# Substitutions in a nanobody directed at a DUF4031 domain-containing protein

The target is a DUF4031 domain-containing protein from Pseudomonadota.

Target sequence: MAVYVDAAIWKWVGHRWCHLLADDTDELHRFAAQLGIKRSSYQGPPKTSAPHYDITGFERDRAVRLGAIECSREEIVAVFRRVRVPRGKMRR

Starting nanobody, numbered sequentially along its chain: QLQLVESGGGLVQAGGSMRLSCAASGSVSNNPMGWHRQAPGKQRELVAAIYRDLLSYDDSVKGRFTISRDNTKNTVYLQMNSLKVEDTAVYYCARAEGIGGPLKYWGQGTQVTVSS

The predicted pose of the binder on its target:
């Protein structure tokens, strides 16, 4: 089972942001906890189609040190599609 | 549809304090939330933002303004201390769809007037 990050290219209020995904939702939550990220920050169904967390570039660096796989844009899109939950109100 | 309603504005003397509230008809916990302001003849500008445990402030308000959130009340606050005449503006609450997403939901605004 693996945990994935994409590039931190999303700028918001002085931070760069990316996504944290995993093949298994329970692993996602355990890994986020290791980063010090509160469960209340979880982004998932029904709000979003794919289980993930939004993380900063600093958190991304820690994630990579803890074993997260750095993904290209194409690779992270493939992960996203693999883990998403079908819903009628889903959007990308 | 999410609705945002600002309150708490009014007239205050320079050096004073004021607390603005933004009541949401839905959750405020999992989206970027922010306070913007627009002075007469100026463009609307971001003042403060909150997402997760991360806060950001415009340099002009750092140390004087504090953004906070009460998720049980679906409310975002702006505590404004050491107010200056330059802080006079209509203050708007906004919510983005997500990181990097548009500011889709706005309140009607609340007027803050700081007199010398």
């Amino acid at each position: 089972m693996a945990v994935y990050v994409d590039a931190a290219i999303w700028k918001w209020v002085g931070h760069r942001w990316c996504h944290l995904l995993a093949d298994d939702t329970d692993e996602l939550h355990r890994f986020a906890a290791q980063l010090g990220i509160k469960r209340s920050s979880y982004q998932g169904p029904p709000k979003t189609s794919a289980p993930h967390y939004d993380i900063t570039g600093f958190e991304r660096d820690r994630a990579v040190r803890l074993g997260a796989i750095e993904c290209s844009r194409e690779e992270i899109v493939a992960v996203f599609r693999r883990v998403r939950v079908p819903r009628g109100k889903m959007r990308r | 549809q999410l609705q945002l309603v600002e309150s708490g504005g009014g007239l205050v003397q320079a050096g004073g304090s004021m607390r603005l509230s933004c009541a949401a008809s839905g959750s405020v916990s999992n989206n970027p939330m922010g306070w913007h302001r627009q002075a007469p003849g100026k463009q609307r500008e971001l003042v403060a933002a909150i997402y997760r445990d991360l806060l950001s402030y415009d340099d002009s308000v750092k140390g004087r303004f504090t953004i906070s959130r009460d998720n049980t009340k679906n409310t975002v606050y702006l505590q404004m201390n050491s107010l200056k005449v330059e802080d006079t503006a209509v203050y708007y609450c906004a919510r983005a769809e997500g990181i990097g997403g548009p500011l889709k939901y706005w309140g009607q605004g609340t007027q803050v007037t700081v007199s010398s």

All structures and binding effects described here are inferred by computation, not observed in experiments.

## 1. Candidate M33L

The starting design serves as the first baseline. M33L replaces the binder's Met33, a CDR1 residue with no stable target contact. The predicted affinity is unaltered, and the baseline stands. Leu33 only grazes target Trp12, while binder Arg52 loses its contact with target Ile37. An exchange of similar hydrophobic side chains probably matters little at so marginal a position.

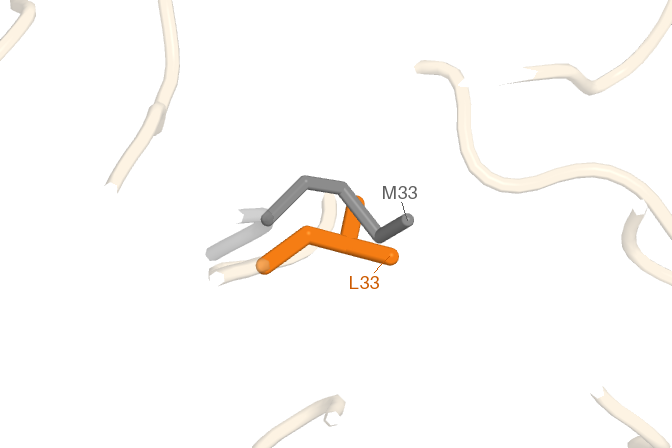
M33L, with the old side chain gray and the new one orange; target residues, blue in the close-ups, are too distant to be drawn here. Only one of the repeated predictions is pictured each time, with dashes for its possible hydrogen bonds; the description keeps to bonds found in a majority of the models.

## 2. Candidate N31E

Asn31, in the binder's CDR1, hydrogen-bonds to target Lys47. Should N31E be adopted, the target is expected to be held about equally tightly, so the baseline is kept. Glu31 forms a salt bridge with the same lysine, and binder Asn30 gains contact with target Ser41. The cost of removing water from the charged groups may offset their attraction.

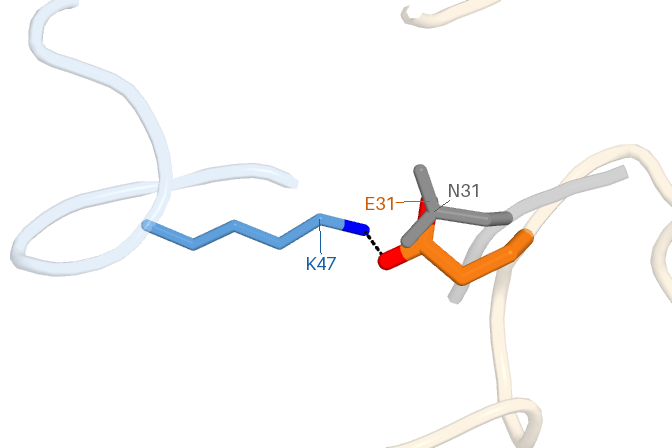
N31E beside target Lys47.

## 3. Candidate D53I

D53I puts a branched hydrophobic residue in place of the binder's Asp53, which lies in CDR2 and has no consistent target partner. The candidate is predicted to bind more loosely than the baseline and is set aside. It cannot be placed reliably on the target, so contacts do not explain the loss. Aspartate may help the loop keep its shape.

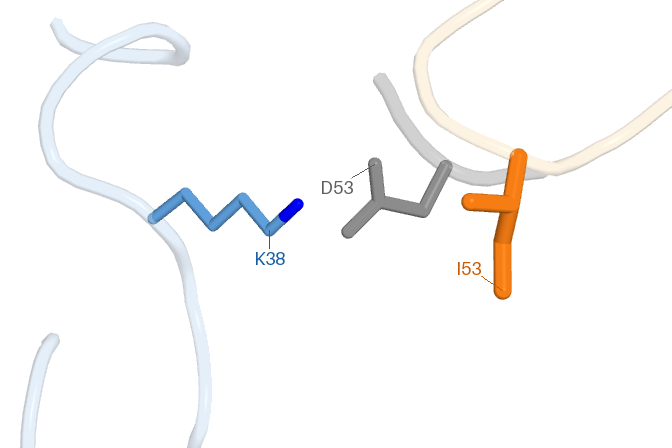
D53I with target Lys38.

## 4. Candidate I99Y

The binder's Ile99, in CDR3, rests against target Trp12, Trp17 and Asp54. Relative to the baseline, I99Y makes the modelled interaction weaker, and isoleucine stays. No dependable arrangement of the complex emerges. A plausible reading is that a long, flat tyrosine cannot occupy the space beside the tryptophans that a compact aliphatic side chain fills.

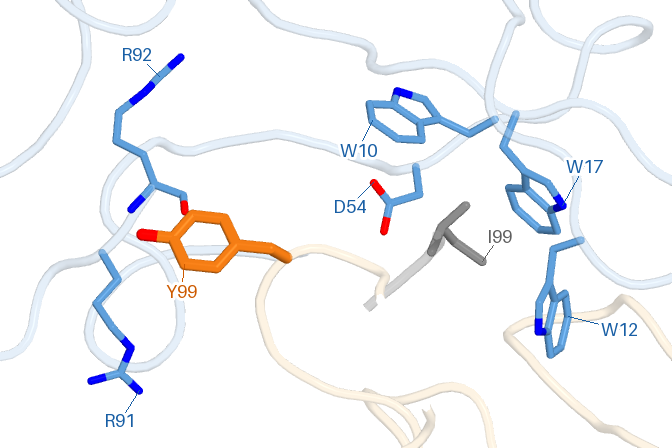
I99Y laid onto the earlier design's pose, with target residues including Trp10, Trp12, Trp17 and Asp54.

## 5. Candidate N31Y+M33L

This candidate changes both the binder's Asn31, which hydrogen-bonds to target Lys47, and its Met33, which lacks a stable contact. For N31Y+M33L, the predicted strength of binding grows greatly, and the pair enters the baseline.

Tyr31 lies against target Lys47, and Leu33 brushes target Trp12. Elsewhere, binder Asn30, Leu46 and Leu54 gain contact with target Ser41, Trp12 and Val13, respectively, while binder Ala49 leaves Val13. Since M33L alone changes little, the gain appears to require Tyr31, although cooperation with Leu33 cannot be excluded. An aromatic ring can cover the hydrocarbon stem of a lysine, which may be worth more here than the polar pairing offered by asparagine or glutamate.

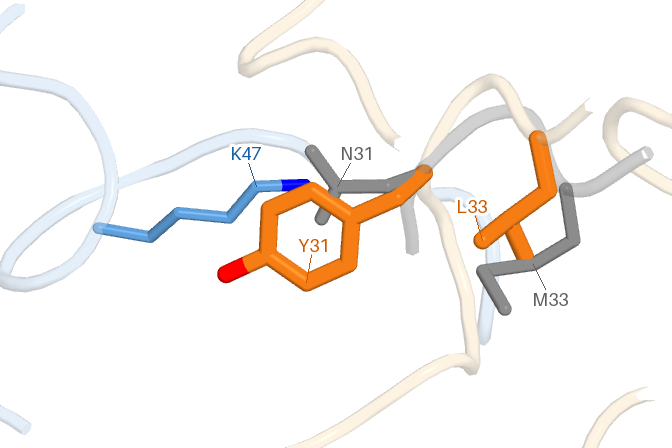
N31Y+M33L with target Lys47.

## 6. Candidate N30L

N30L replaces Asn30 in the binder's CDR1. This residue touches target Ser41, hydrogen-bonds to the backbone of target Tyr42, and uses its own backbone to bond with target Gln43 and Lys47. The computed affinity is essentially unaltered, and Asn30 is retained.

Leu30 keeps the bonds made by its backbone and leans on target Ser41 and Lys47. The bond to Tyr42 disappears, as does a contact between binder Leu103 and target Trp12. The position probably tolerates the change because much of its contribution comes from the main chain.

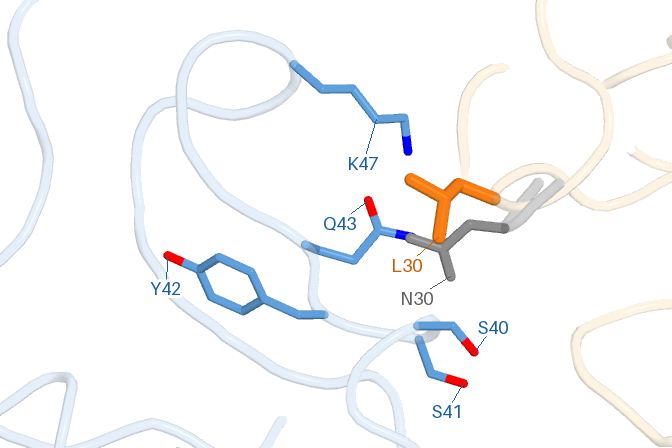
N30L among target Ser40, Ser41, Tyr42, Gln43 and Lys47.

## 7. Candidate A49K

The binder's Ala49, in CDR2, sits against target Trp12. With A49K, the target is predicted to be held far more weakly, and the substitution is rejected. The complex has no reliable modelled geometry. A site that suits a methyl group beside an indole ring probably has neither room for lysine nor a way to solvate its charge.

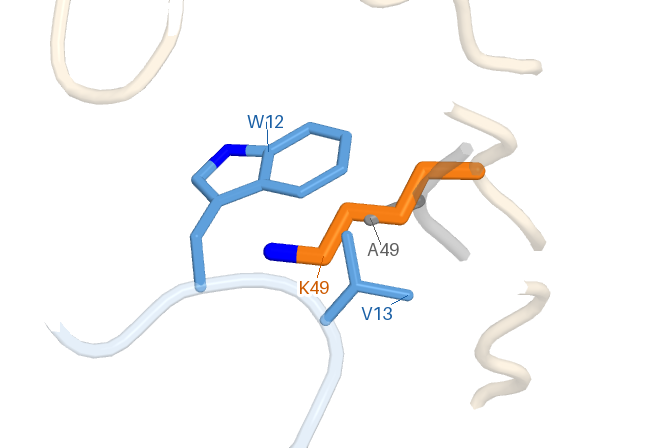
A49K with target Trp12 and Val13.

## 8. Candidate G100Y

G100Y adds an aromatic side chain at the binder's Gly100, a CDR3 residue that just reaches target Trp10. The prediction is for looser binding than the baseline, so glycine remains.

Tyr100 contacts target Trp10 and His19 and hydrogen-bonds to target Asp54, and binder Ala49 regains target Val13. However, binder Leu46 and Leu103 both lose target Trp12, and binder Leu54 loses Val13. The ring seems to gain its local interactions at the expense of hydrophobic packing elsewhere.

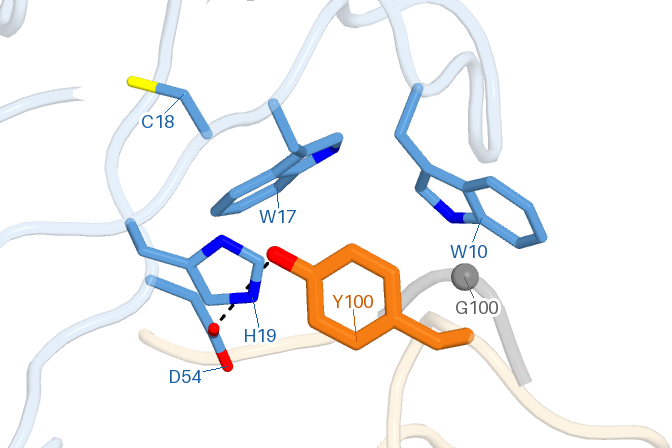
G100Y with target Trp10, Trp17, Cys18, His19 and Asp54.

## 9. Candidate L33W

The binder's Leu33 makes only glancing contact with target Trp12. Relative to the baseline, L33W weakens the predicted interaction and is not kept. Trp33 engages Trp12 no better, while binder Leu46 and Leu54 separate from target Trp12 and Val13, respectively. Given that methionine and leucine behave alike here, the bulkier ring may disturb the surrounding binder surface.

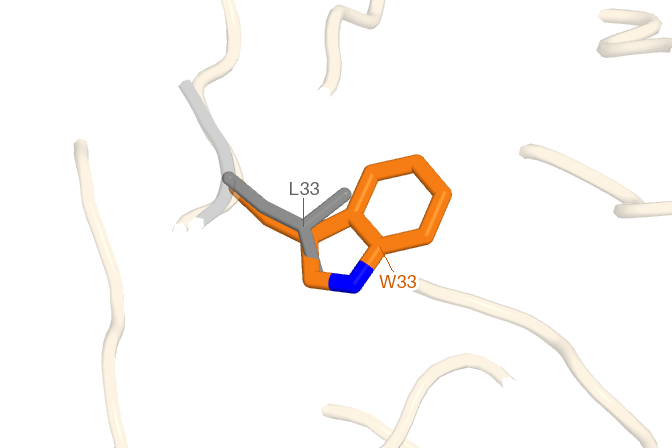
L33W, with no target residue near enough to be drawn.

## 10. Candidate K104L

K104L removes the charge of the binder's Lys104, a CDR3 residue without a persistent target contact. The computed strength of binding shrinks, and lysine is kept. Leu104 likewise finds no partner, but binder Leu46 and Leu103 lose their hold on target Trp12. The effect is presumably indirect, perhaps through the way the loop presents the adjacent Leu103.

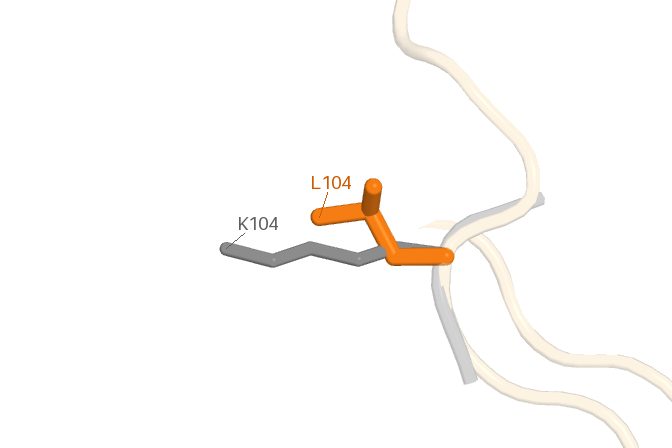
K104L, with no target residue within drawing distance.

## 11. Candidate P32I

P32I replaces the binder's Pro32, whose ring lies in CDR1 against target Trp12. The predicted affinity is severely compromised, and the baseline is unchanged. No trustworthy binding geometry is obtained. Proline restricts the backbone while offering a compact surface to an aromatic ring, and isoleucine may forfeit both advantages despite being hydrophobic.

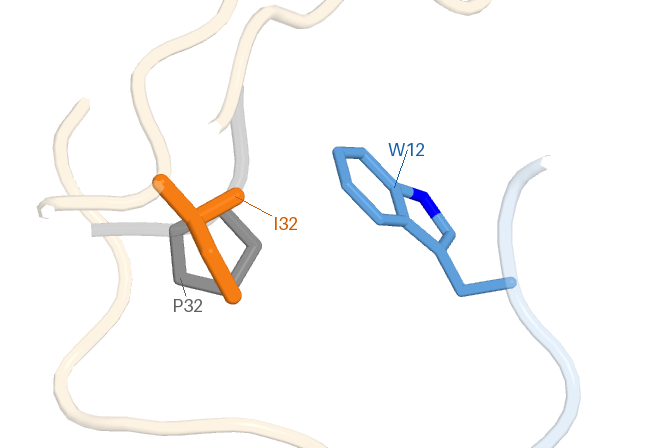
P32I beside target Trp12.

## 12. Candidate I50A

The binder's Ile50, in CDR2, only skims target Trp12 and Val13. With I50A adopted, the target is expected to be held more tightly, and this candidate becomes the baseline.

The backbone of Ala50 hydrogen-bonds to target Trp12. Binder Asn30 also gains a bond to the backbone of target Ser41, although binder Leu54 loses target Val13. Trimming the side chain may let the main chain settle into a better position for hydrogen bonding.

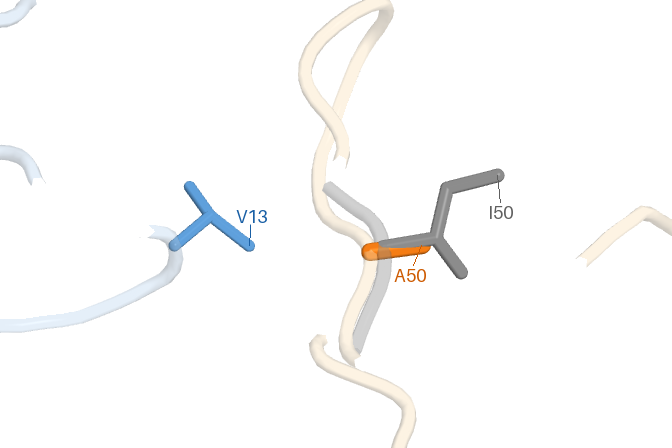
I50A with target Val13.

## 13. Candidate Y51H

Y51H alters Tyr51 in the binder's CDR2, which contacts target Trp12, Trp17 and Asp54 and hydrogen-bonds to target Gln43 and Asp54. The candidate is predicted to bind more tightly than the baseline and replaces it.

His51 preserves the packing with Trp17 and Asp54 and the bond to Asp54, giving up Trp12 and Gln43. Binder Asn30, Pro32 and Ile99 gain contact with target Gln43, Trp10 and Cys18, respectively, while Asn30 loses its hydrogen bonds to target Ser41, Tyr42 and Lys47. The smaller ring probably still satisfies the aspartate while allowing the neighbouring loops to fit more closely.

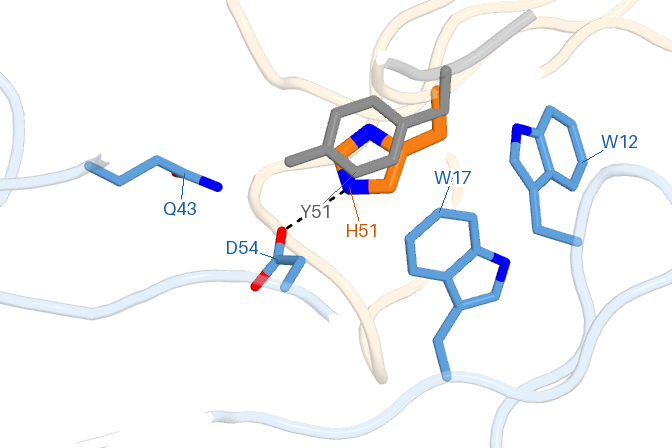
Y51H among target Trp12, Trp17, Gln43 and Asp54.

## 14. Candidate S29D

Ser29, in the binder's CDR1, lies just within reach of target Lys47. Relative to the baseline, S29D makes the modelled interaction neither stronger nor weaker, and serine stays. Asp29 hydrogen-bonds to Lys47 through its backbone and forms no salt bridge. As with N31E, a negative charge near this lysine appears to bring little net benefit.

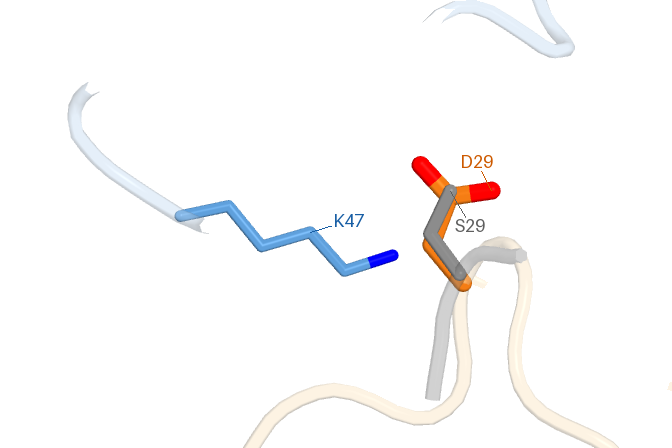
S29D beside target Lys47.

## 15. Candidate A50V

A50V enlarges the binder's Ala50, whose backbone bonds to target Trp12. The predicted strength of binding persists, and alanine is retained. Val50 makes the same hydrogen bond. Because valine branches as isoleucine does, the disadvantage of Ile50 probably lies in its additional carbon rather than in branching itself.

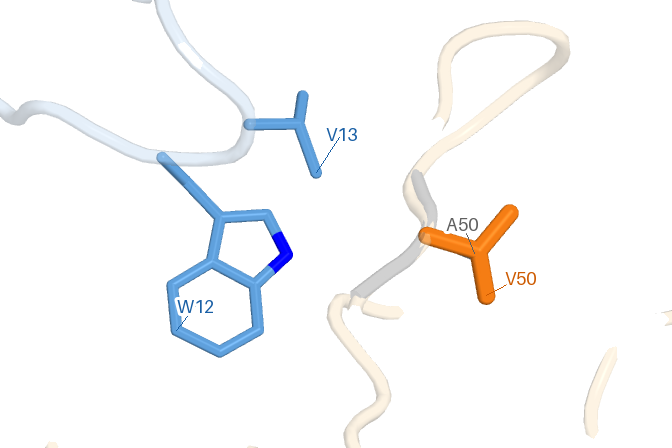
A50V with target Trp12 and Val13.

## 16. Candidate R52Q

R52Q neutralises Arg52 in the binder's CDR2. The arginine lies along target Trp17 and Ser41, hydrogen-bonds to the backbone of target Asp54 and forms a salt bridge with target Glu59. The computed affinity is compromised, so arginine remains.

Gln52 keeps these interactions except for the salt bridge, and binder His51 loses its packing against Asp54. New contacts arise between binder Asn30 and the backbone of target Tyr42, and between binder Leu54 and target Val13, along with a salt bridge from binder Asp53 to target Lys38. They do not compensate, which suggests that the charge pair with Glu59 is valuable.

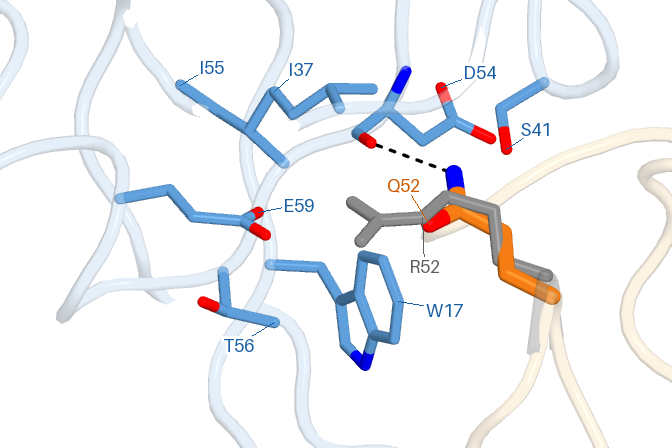
R52Q with target residues including Trp17, Ser41, Asp54 and Glu59.

## 17. Candidate I99P

In the current baseline, the binder's Ile99 nestles among target Trp10, Trp17, Cys18, His19 and Asp54. Should I99P be adopted, the target is predicted to be held far more weakly, and the substitution is discarded.

Pro99 instead touches target Gln43 and His52, with a backbone hydrogen bond to target His19. The change of partners suggests that proline redirects CDR3 or shifts the binder. Taken with I99Y, it points to a site selective for shape.

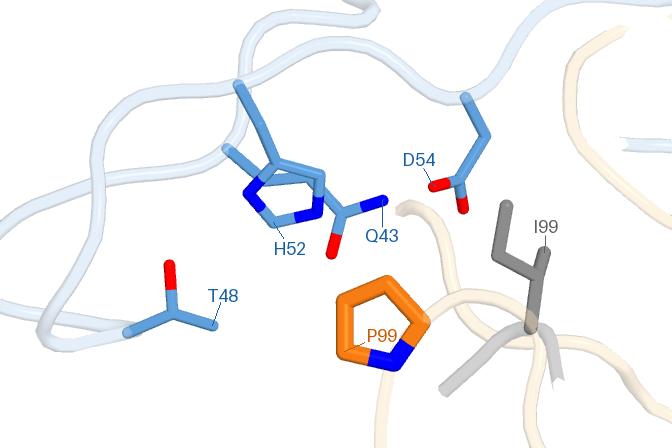
I99P, with the old binder laid onto the new pose beside target Gln43, Thr48, His52 and Asp54.

## 18. Candidate G34I

G34I introduces a side chain at the binder's Gly34, a CDR1 residue in faint contact with target Trp12. Binding is predicted to be much looser than for the baseline, and glycine is kept. Ile34 does press against Trp12, but binder Leu46 loses that tryptophan and binder Asn30 loses its backbone bond to target Gln43. The added bulk probably acts as a wedge between the proteins.

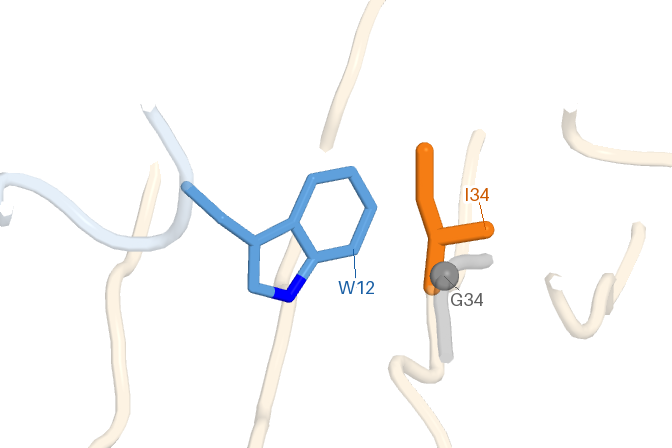
G34I beside target Trp12.

## 19. Candidate S56R

The binder's Ser56, in CDR2, touches target Val13. Relative to the baseline, S56R leaves the predicted interaction about as strong and is not carried forward. Arg56 keeps that contact and extends to target Gly14, but finds no charged partner. The position seems to have room for a long side chain without rewarding it.

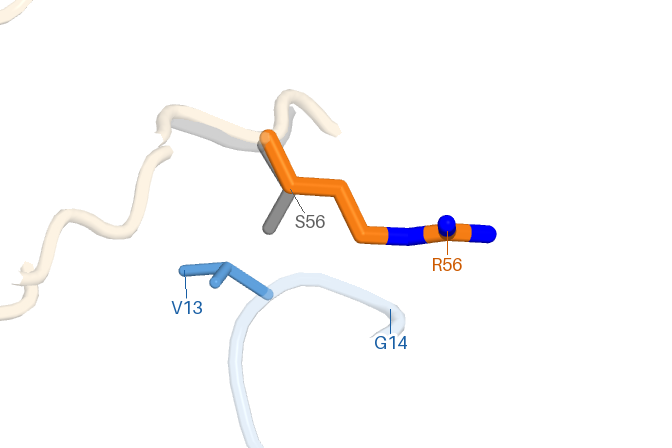
S56R with target Val13 and Gly14.

## The resulting design and the target's preferences

The best design carries N31Y+M33L+I50A+Y51H. It is predicted to bind far better than the starting nanobody, and its interface is modelled with confidence.

Final sequence: QLQLVESGGGLVQAGGSMRLSCAASGSVSNYPLGWHRQAPGKQRELVAAAHRDLLSYDDSVKGRFTISRDNTKNTVYLQMNSLKVEDTAVYYCARAEGIGGPLKYWGQGTQVTVSS

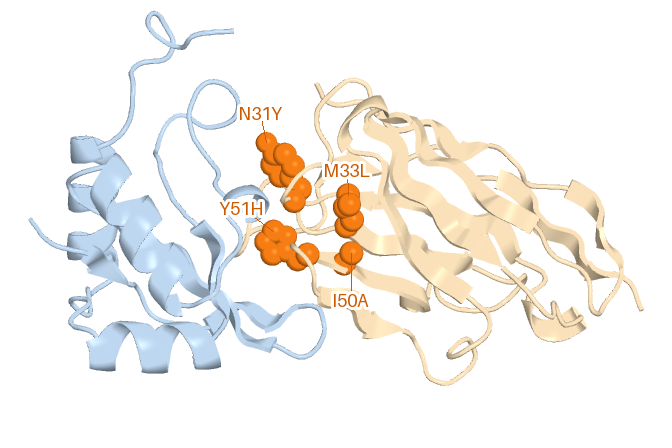
The whole final complex, with the target pale blue, the binder pale orange and the side chains that differ from the start as orange spheres.

The predictions favor a binder that fits closely around the target's strand tryptophans, Trp10, Trp12 and Trp17. Binder Pro32, Ala49, Leu103 and the framework residue Leu46 surround Trp12, while the backbone at position 50, carrying alanine or valine, hydrogen-bonds to it. In CDR3, Ile99 supplies an aliphatic surface for Trp10, Trp17 and their neighbours, and the backbone of Gly101 bonds to Trp10. Binder Leu54 adds packing against target His15 and Trp17.

Around this core, the favored binder residues are histidine at 51, bonding to target Asp54, and arginine at 52, pairing with target Glu59. Tyrosine at 31, tested together with Leu33, is also favored, although its contact with target Lys47 is not among those that persist in the final model. Binder positions 29, 30 and 56 tolerate the substitutions tried, and acidic residues near Lys47 offer no clear gain.

The predictions disfavor bulky replacements of binder Leu33, Gly34, Ala49 and Gly100, the loss of Pro32 or Ile99, and hydrophobic residues in place of Asp53 or Lys104, even though these last two have no stable target contact when replaced. Overall, they favor preserving the close fit around the tryptophans over adding contacts with larger side chains.